User: The target is a YdhG-like domain-containing protein.

Target sequence: MWPPCLATRGWSCQNYVVAKNEVDAYLAGCPQPQRSTLQALRASIKKILPDAEETIYYGVPAYKVEGRGVAGFASFKKHCSYFPMSGSVLVQLPNELAAFVTTKGALQFPIDKPLSHILVKKLIKTRLAEIPSKGR

Starting minibinder: DKKEKKRKIFTDLLSFFKETFREVVEITGAENEITEEDFDNLIEIFKSKSEDFLDNKESDEKLKKLLEKLTRLFADFLLDIIENN

Folding the sequences together gives this model.
Amino acid sequence: MWPPCLATRGWSCQNYVVAKNEVDAYLAGCPQPQRSTLQALRASIKKILPDAEETIYYGVPAYKVEGRGVAGFASFKKHCSYFPMSGSVLVQLPNELAAFVTTKGALQFPIDKPLSHILVKKLIKTRLAEIPSKGR
Amino acid sequence: DKKEKKRKIFTDLLSFFKETFREVVEITGAENEITEEDFDNLIEIFKSKSEDFLDNKESDEKLKKLLEKLTRLFADFLLDIIENN
Repeated sequence: MWPPCLATRGWSCQNYVVAKNEVDAYLAGCPQPQRSTLQALRASIKKILPDAEETIYYGVPAYKVEGRGVAGFASFKKHCSYFPMSGSVLVQLPNELAAFVTTKGALQFPIDKPLSHILVKKLIKTRLAEIPSKGR
Repeated sequence: DKKEKKRKIFTDLLSFFKETFREVVEITGAENEITEEDFDNLIEIFKSKSEDFLDNKESDEKLKKLLEKLTRLFADFLLDIIENN
């Protein structure tokens, strides 16, 4: 008498990969070392903004507070990017960003060198200061 | 070959631009107005994706110039949406 499990080959949809949200799926598709570098950035953002809405905005991970974009990031071939979601955040931190390539709304960093938690906190704090805290 | 590689690059560029416009339509169709803040953010993300597109291709100066023109066209498209909303 053969083992029952050898006579039956069941496959269930529940064994399929389950991505809890779109940002998980985005990161799972990133090559290394960008994936690990952006996982560290995601962890920093979530620590600073535990209640922010985590979503995909224009094809990249983004974080919204009360409907306003506060942070975002992307994996690229030659660098990673941080998006402050405002054209006026990066210009307020010239000393902190002196070693980075920037535009008004994008901060580039190495694929294998996470942004420090302290720098991420300054970026988010600067952006939050631009957003009125009303409706409470 | 070289001609098939060029055809694939143009096909991929066309797909990239088509997806870009689809994403904008989805934003406007979600009952949200595209604000000037949204405009600036979308443009920065689009420029970053365009740079990455070029880095993933063996691009020449002609393709780079074409993509710069398409970036301006995309910006004009967004401005038309903003002005007509």

Model: All structures and binding outcomes here are predictions, with no measurements behind them.

User: The first trial is D52S. The binder's D52 rests against target F76 and hydrogen-bonds to the backbone of target K77. What does serine do?

Model: Computed binding goes down sharply, and the binder can no longer be placed reliably. Serine may be too short to reach that backbone. The starting design stays.

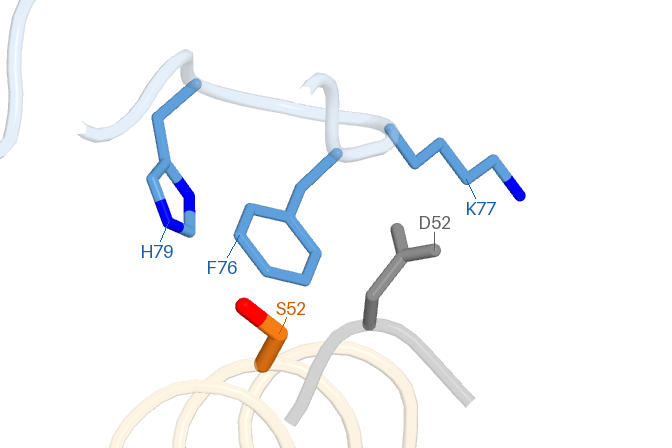
Binder substitution D52S, with the old side chain gray, the new one orange, and target F76, K77 and H79 blue. Each close-up shows one of several predicted models, with close polar atoms joined by dashes; the text goes by what most predictions agree on, which may be fewer bonds.

User: What about D52L, putting leucine beside the same target residues?

Model: It is strongly disfavored by the calculation, again with no trustworthy pose. Leucine could suit an aromatic neighbor, but its side chain cannot hydrogen-bond, which may be what matters here.

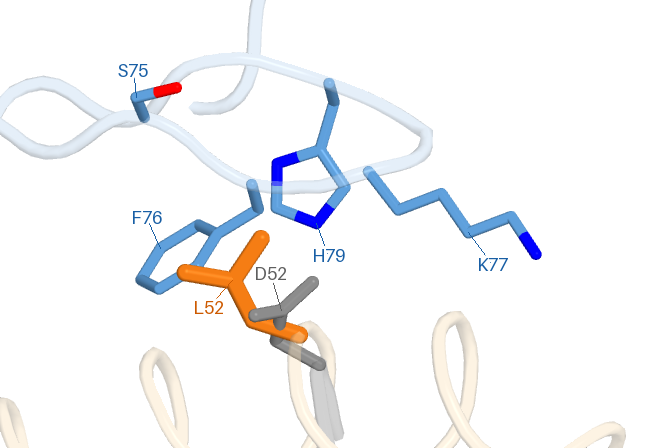
D52L overlaid on the earlier pose, with target S75, F76, K77 and H79.

User: E83K reverses a charge in the binder's third helix, where E83 has no lasting target contact. Does it matter?

Model: The modelled interface improves greatly, making this the best design so far. Binder K83 makes no stable contact either. Elsewhere, binder I34, E44 and L73 gain contacts with target R68, F83 and Y58, respectively. Binder K49 loses its hydrogen bond to the target's Y58 backbone, and binder D55 its packing against target K78. How the substitution causes this is unclear.

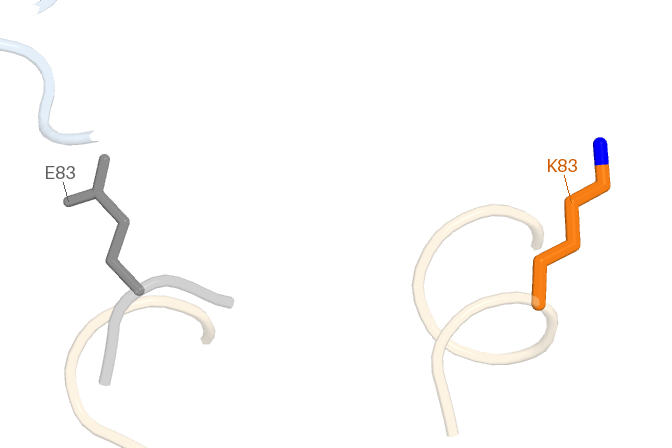
E83K with the two binders superimposed and no target residue near enough to draw.

User: With E83K carried forward, how does E37D fare? E37, in the binder's second helix, forms salt bridges with target R68 and R127.

Model: Computed binding drops steeply, leaving the binder's placement uncertain. Aspartate keeps the charge but is one carbon shorter, so reaching both arginines probably takes glutamate's length.

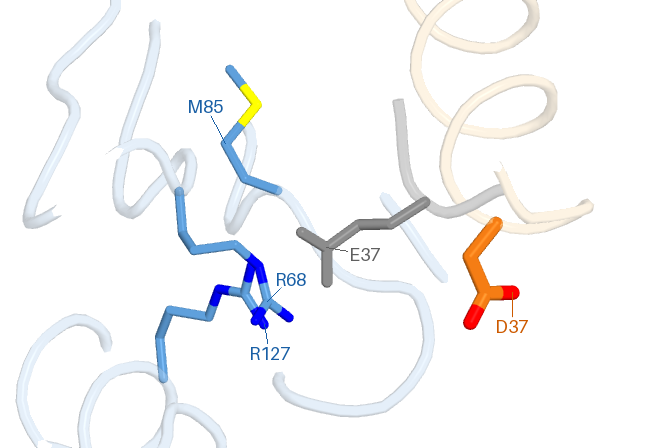
E37D overlaid on the earlier pose, with target R68, M85 and R127.

User: D52P replaces the second-helix aspartate that meets target F76 and the K77 backbone. What happens?

Model: The modelled interface deteriorates badly. Proline keeps neither contact, binder N56 leaves target K77, and binder I34 leaves target R68. Besides removing the hydrogen bond, proline may distort the helix.

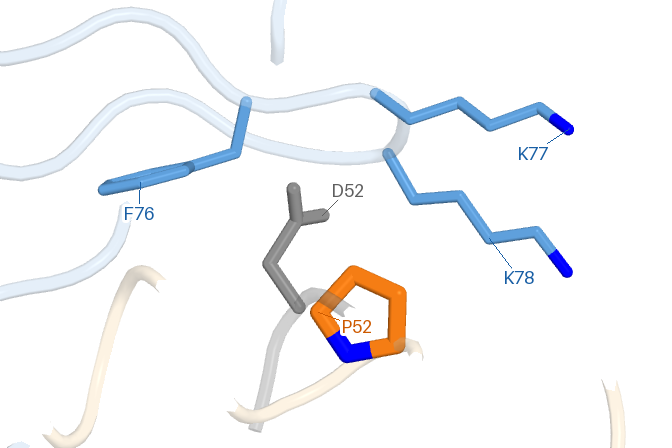
D52P beside target F76, K77 and K78.

User: Binder E44, on the same helix, lies against target F83, G105 and A106 and hydrogen-bonds to T103. How about E44L?

Model: The calculation heavily disfavors it. Of those target residues, leucine touches only G105. Glutamate seems to do two jobs, packing with its stem and bonding with its tip, and a shorter, nonpolar branch cannot do both.

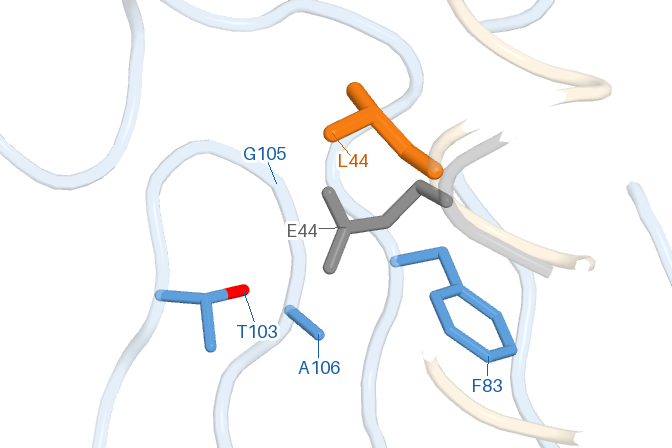
E44L among target F83, T103, G105 and A106.

User: Next is D38Y+N41H. Both binder residues hydrogen-bond to target Y57, and N41 also nestles against target Y57 and M85, bonding to the latter's backbone. What is the result?

Model: Computed binding falls a long way, and no dependable pose emerges. The rings may crowd a site suited to small polar side chains, but neither substitution can be blamed individually.

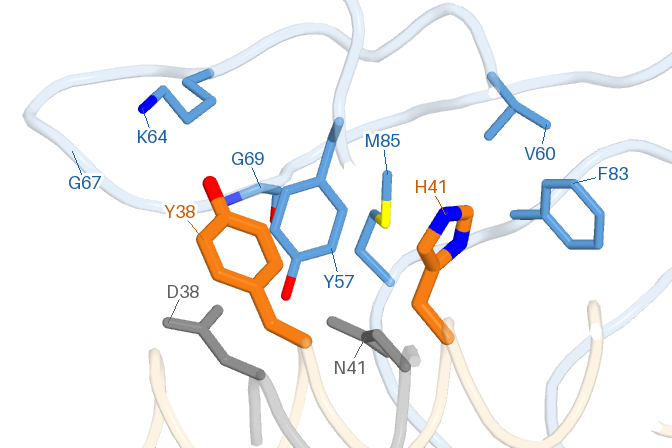
D38Y+N41H with nearby target residues including Y57, V60, F83 and M85.

User: L42, in the binder's second helix, leans on target Y58. What does L42M do?

Model: The modelled interface deteriorates markedly. Methionine still meets Y58, but the binder shifts. Its I34 and L73 lose target R68 and Y58, respectively, although its I45, K49 and D55 gain contacts. Branched leucine may hold the helix in position better than flexible methionine.

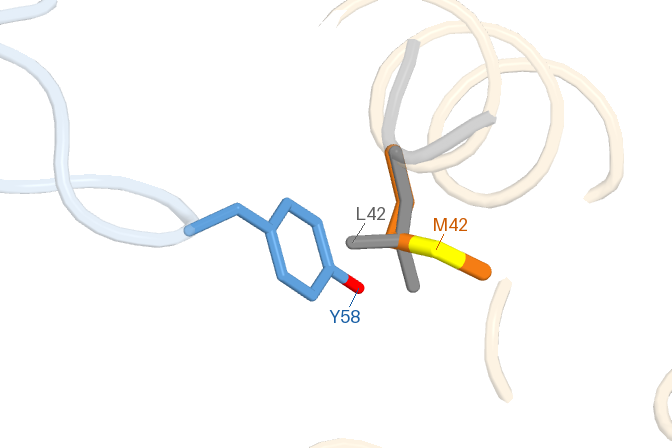
L42M beside target Y58.

User: And D38K, replacing the binder aspartate that hydrogen-bonds to target Y57?

Model: It is strongly disfavored, with too uncertain a pose to read contacts from. Lysine cannot accept a hydrogen bond and may be repelled by target R68. Together with the tyrosine variant, this suggests a preference for a small acidic residue.

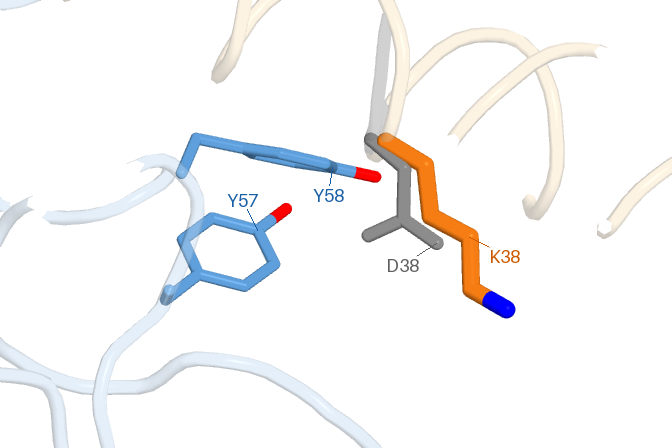
D38K overlaid on the earlier pose, with target Y57 and Y58.

User: L73 reaches target Y58 from the binder's third helix. What comes of L73Y?

Model: Computed binding goes up, and L73Y joins E83K in the best design so far. Tyrosine keeps the Y58 contact. Binder I45 now touches target Y57, and binder D38 bonds to Y57 through its own backbone instead of its side chain. A longer, polar-tipped residue may fit this target loop better.

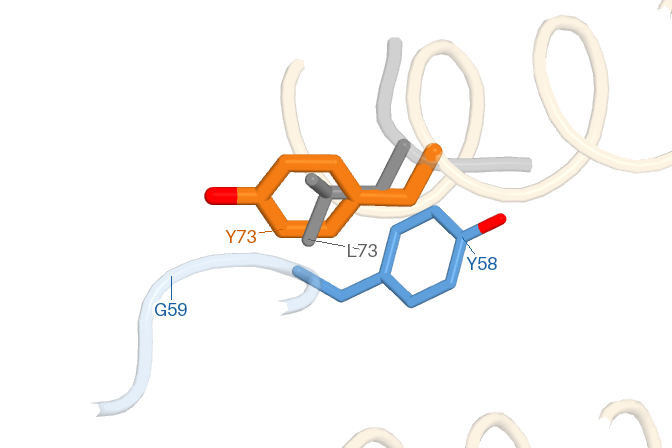
L73Y beside target Y58 and G59.

User: What about E44D+K62E? Binder E44 contacts target F83, T103, G105 and A106, while K62, in the binder's third helix, has no regular target partner.

Model: The modelled interface deteriorates. Binder D44 retains only target G105, and binder E62 finds no partner. Lost reach at position 44 is a plausible cause, though this trial cannot separate the substitutions.

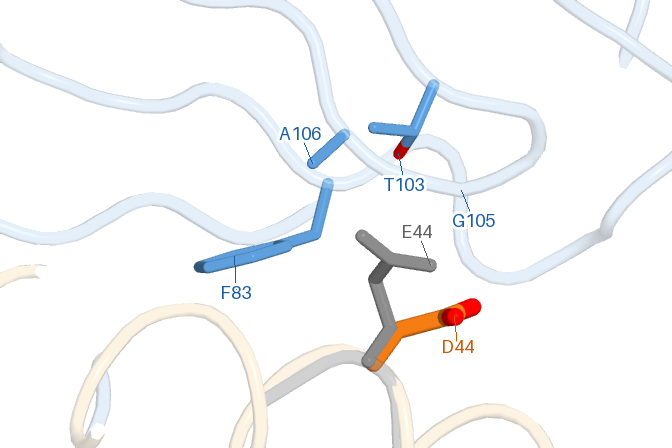
E44D among target F83, T103, G105 and A106.

User: E37Q puts an amide in place of the binder acid that pairs with target R68 and R127. How does it fare?

Model: Computed binding goes down sharply. Both salt bridges vanish, and glutamine only grazes target S86. The pose moves, costing binder N41 its packing with target Y57, and binder E44 its contacts with target F83 and A106. Taken with E37D, this suggests that both charge and length matter.

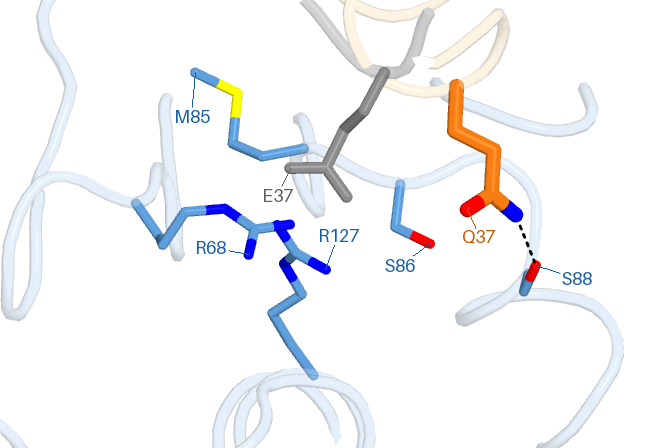
E37Q with target R68, M85, S86, S88 and R127.

User: Binder Y73 now sits against target Y58. What happens with Y73Q?

Model: Computed binding is essentially unchanged, so tyrosine stays. Glutamine also touches Y58, and binder K49 regains its hydrogen bond to that residue's backbone. The earlier gain therefore seems not to need an aromatic ring, and a long side chain with a polar end may suffice.

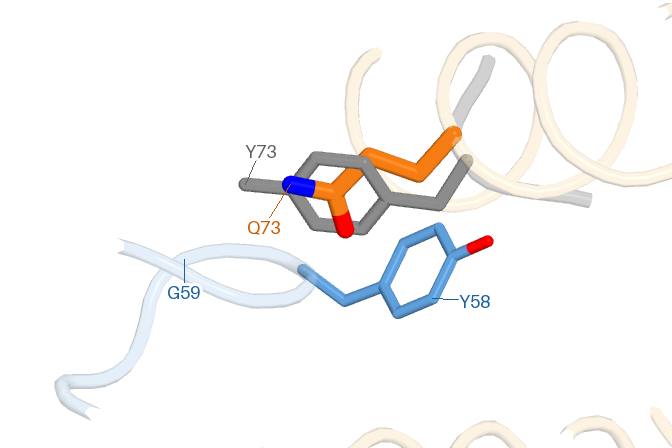
Y73Q beside target Y58 and G59.

User: What does D52S do in the best design so far, where binder D52 still meets target F76 and bonds to the K77 backbone?

Model: The calculation disfavors it by a wide margin. This time serine is seen touching F76 without the hydrogen bond. That supports the inference that the bond is what serine, leucine and proline all fail to supply.

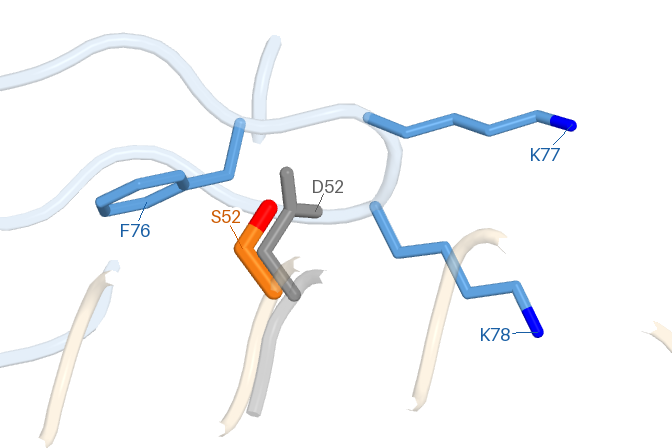
D52S beside target F76, K77 and K78.

User: E58 lies in a binder loop with no persistent target contact. What about E58Y?

Model: The modelled interface deteriorates severely, although the new tyrosine makes no lasting contact either. Binder E23, V24 and I27 come against target Y58, while binder I34, N41 and E44 lose packing with target R68, Y57 and F83, respectively. The effect looks indirect, and the contacts do not reveal its origin.

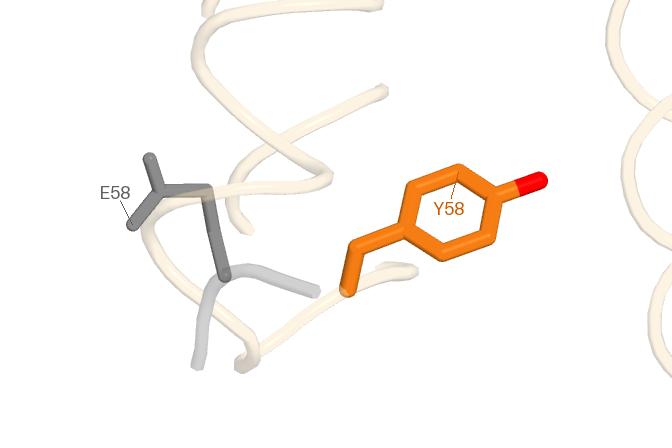
E58Y with the two binders superimposed and no target residue near enough to draw.

User: Next is R22E+I34E. R22, in the binder's first helix, has no stable target contact, and I34, in its second, touches target R68. What changes?

Model: The pair is favored by the calculation, and both enter the best design so far. Binder E34 still lies along R68 and adds a salt bridge to it, while binder E22 finds no partner. The gain comes even though binder E37 nears the like-charged target E130 and binder N41 loses packing with target Y57. The salt bridge is a likely contributor, but neither substitution is tested alone.

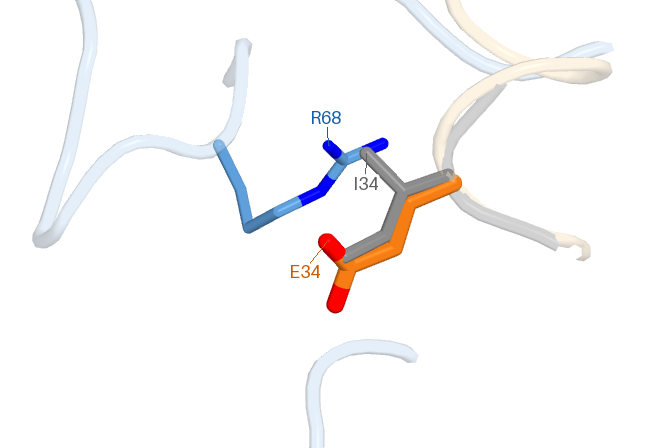
I34E beside target R68.

User: How does E44R fare, given binder E44's hydrogen bond to target T103 and its packing with target F83, G105 and A106?

Model: Computed binding goes down. Arginine keeps only G105, though binder D80 picks up a hydrogen bond to target Y58. Leucine and aspartate lose the same contacts, so the site appears to need glutamate's combination of reach and an acidic tip.

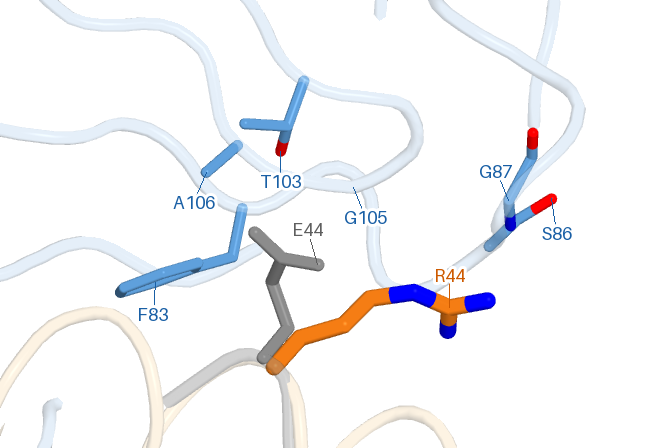
E44R among target F83, S86, G87, T103, G105 and A106.

User: K49, in the binder's second helix, only brushes target Y58, G59, V60 and F76. What does K49R do?

Model: The calculation shows no real preference, so lysine is kept. Arginine just skims target F76. Such a loosely engaged position can probably hold either long, positive side chain.

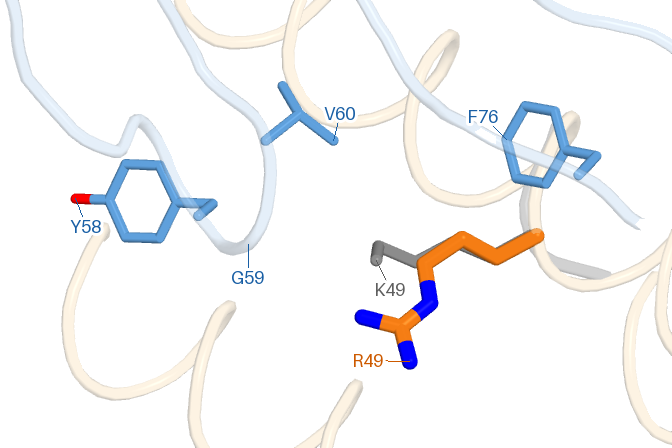
K49R with target Y58, G59, V60 and F76.

User: Binder I45, in the middle of that helix, fits against target Y57, V60 and F83. What about I45P?

Model: The modelled interface deteriorates greatly. Proline keeps V60 and F83 but loses Y57. Binder N41 and D55 also lose hydrogen bonds to target S86 and K78, respectively, and new contacts from binder K49 and D80 do not compensate. Proline offers less nonpolar surface and probably bends the helix.

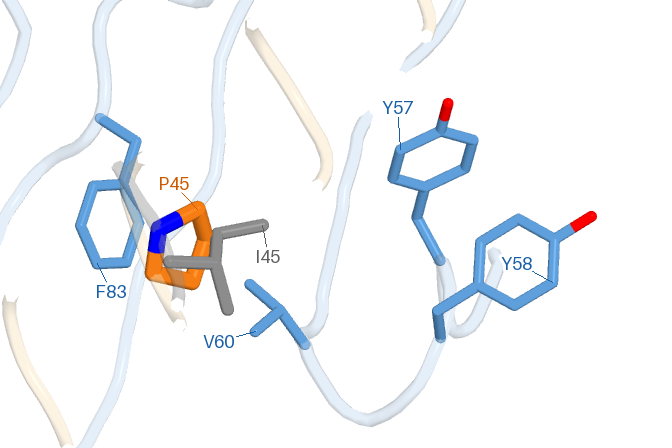
I45P with target Y57, Y58, V60 and F83.

User: Which design is best overall?

Model: It carries R22E+I34E+L73Y+E83K. Its computed binding is far above that of the starting design, and its interface is predicted with confidence.

Final sequence: DKKEKKRKIFTDLLSFFKETFEEVVEITGAENEETEEDFDNLIEIFKSKSEDFLDNKESDEKLKKLLEKLTRYFADFLLDIIKNN

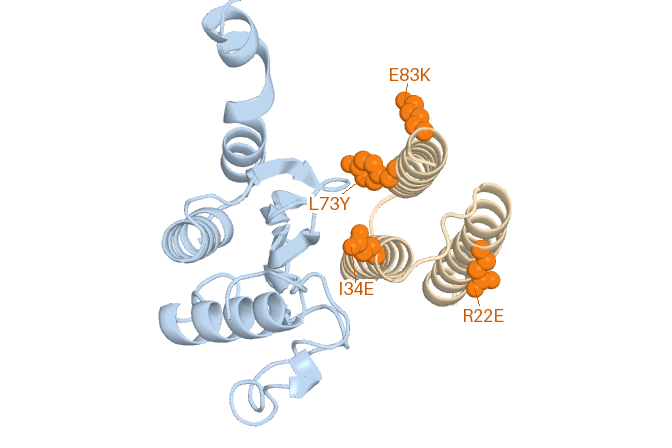
The whole final complex, with the target pale blue, the binder pale orange, and side chains that differ from the start as orange spheres.

User: What does this target want from a binder?

Model: The predictions favor an unbroken second helix carrying most of the interface. At one end, binder E34, E37 and D38 form salt bridges with target R68, and E37 also reaches target R127. In the middle, branched nonpolar side chains suit the surface: binder L42 against target Y58, and binder I45 against target Y57, V60 and F83. The small binder S48 sits against target F76 and F83.

Around these, the predictions favor well-placed hydrogen bonds: binder N41 to the target's M85 and S86 backbone, binder E44 to target T103, and binder D52 to the target's K77 backbone. From the third helix, binder Y73 and F77 cover target Y58, with glutamine serving about as well at 73.

The calculation disfavors shortening or neutralizing binder E37, the tested replacements of binder D38, E44 and D52, methionine at 42, and proline in the binding helix. Positions without direct contacts also deserve care, since lysine at binder position 83 is strongly favored and tyrosine at binder position 58 strongly disfavored.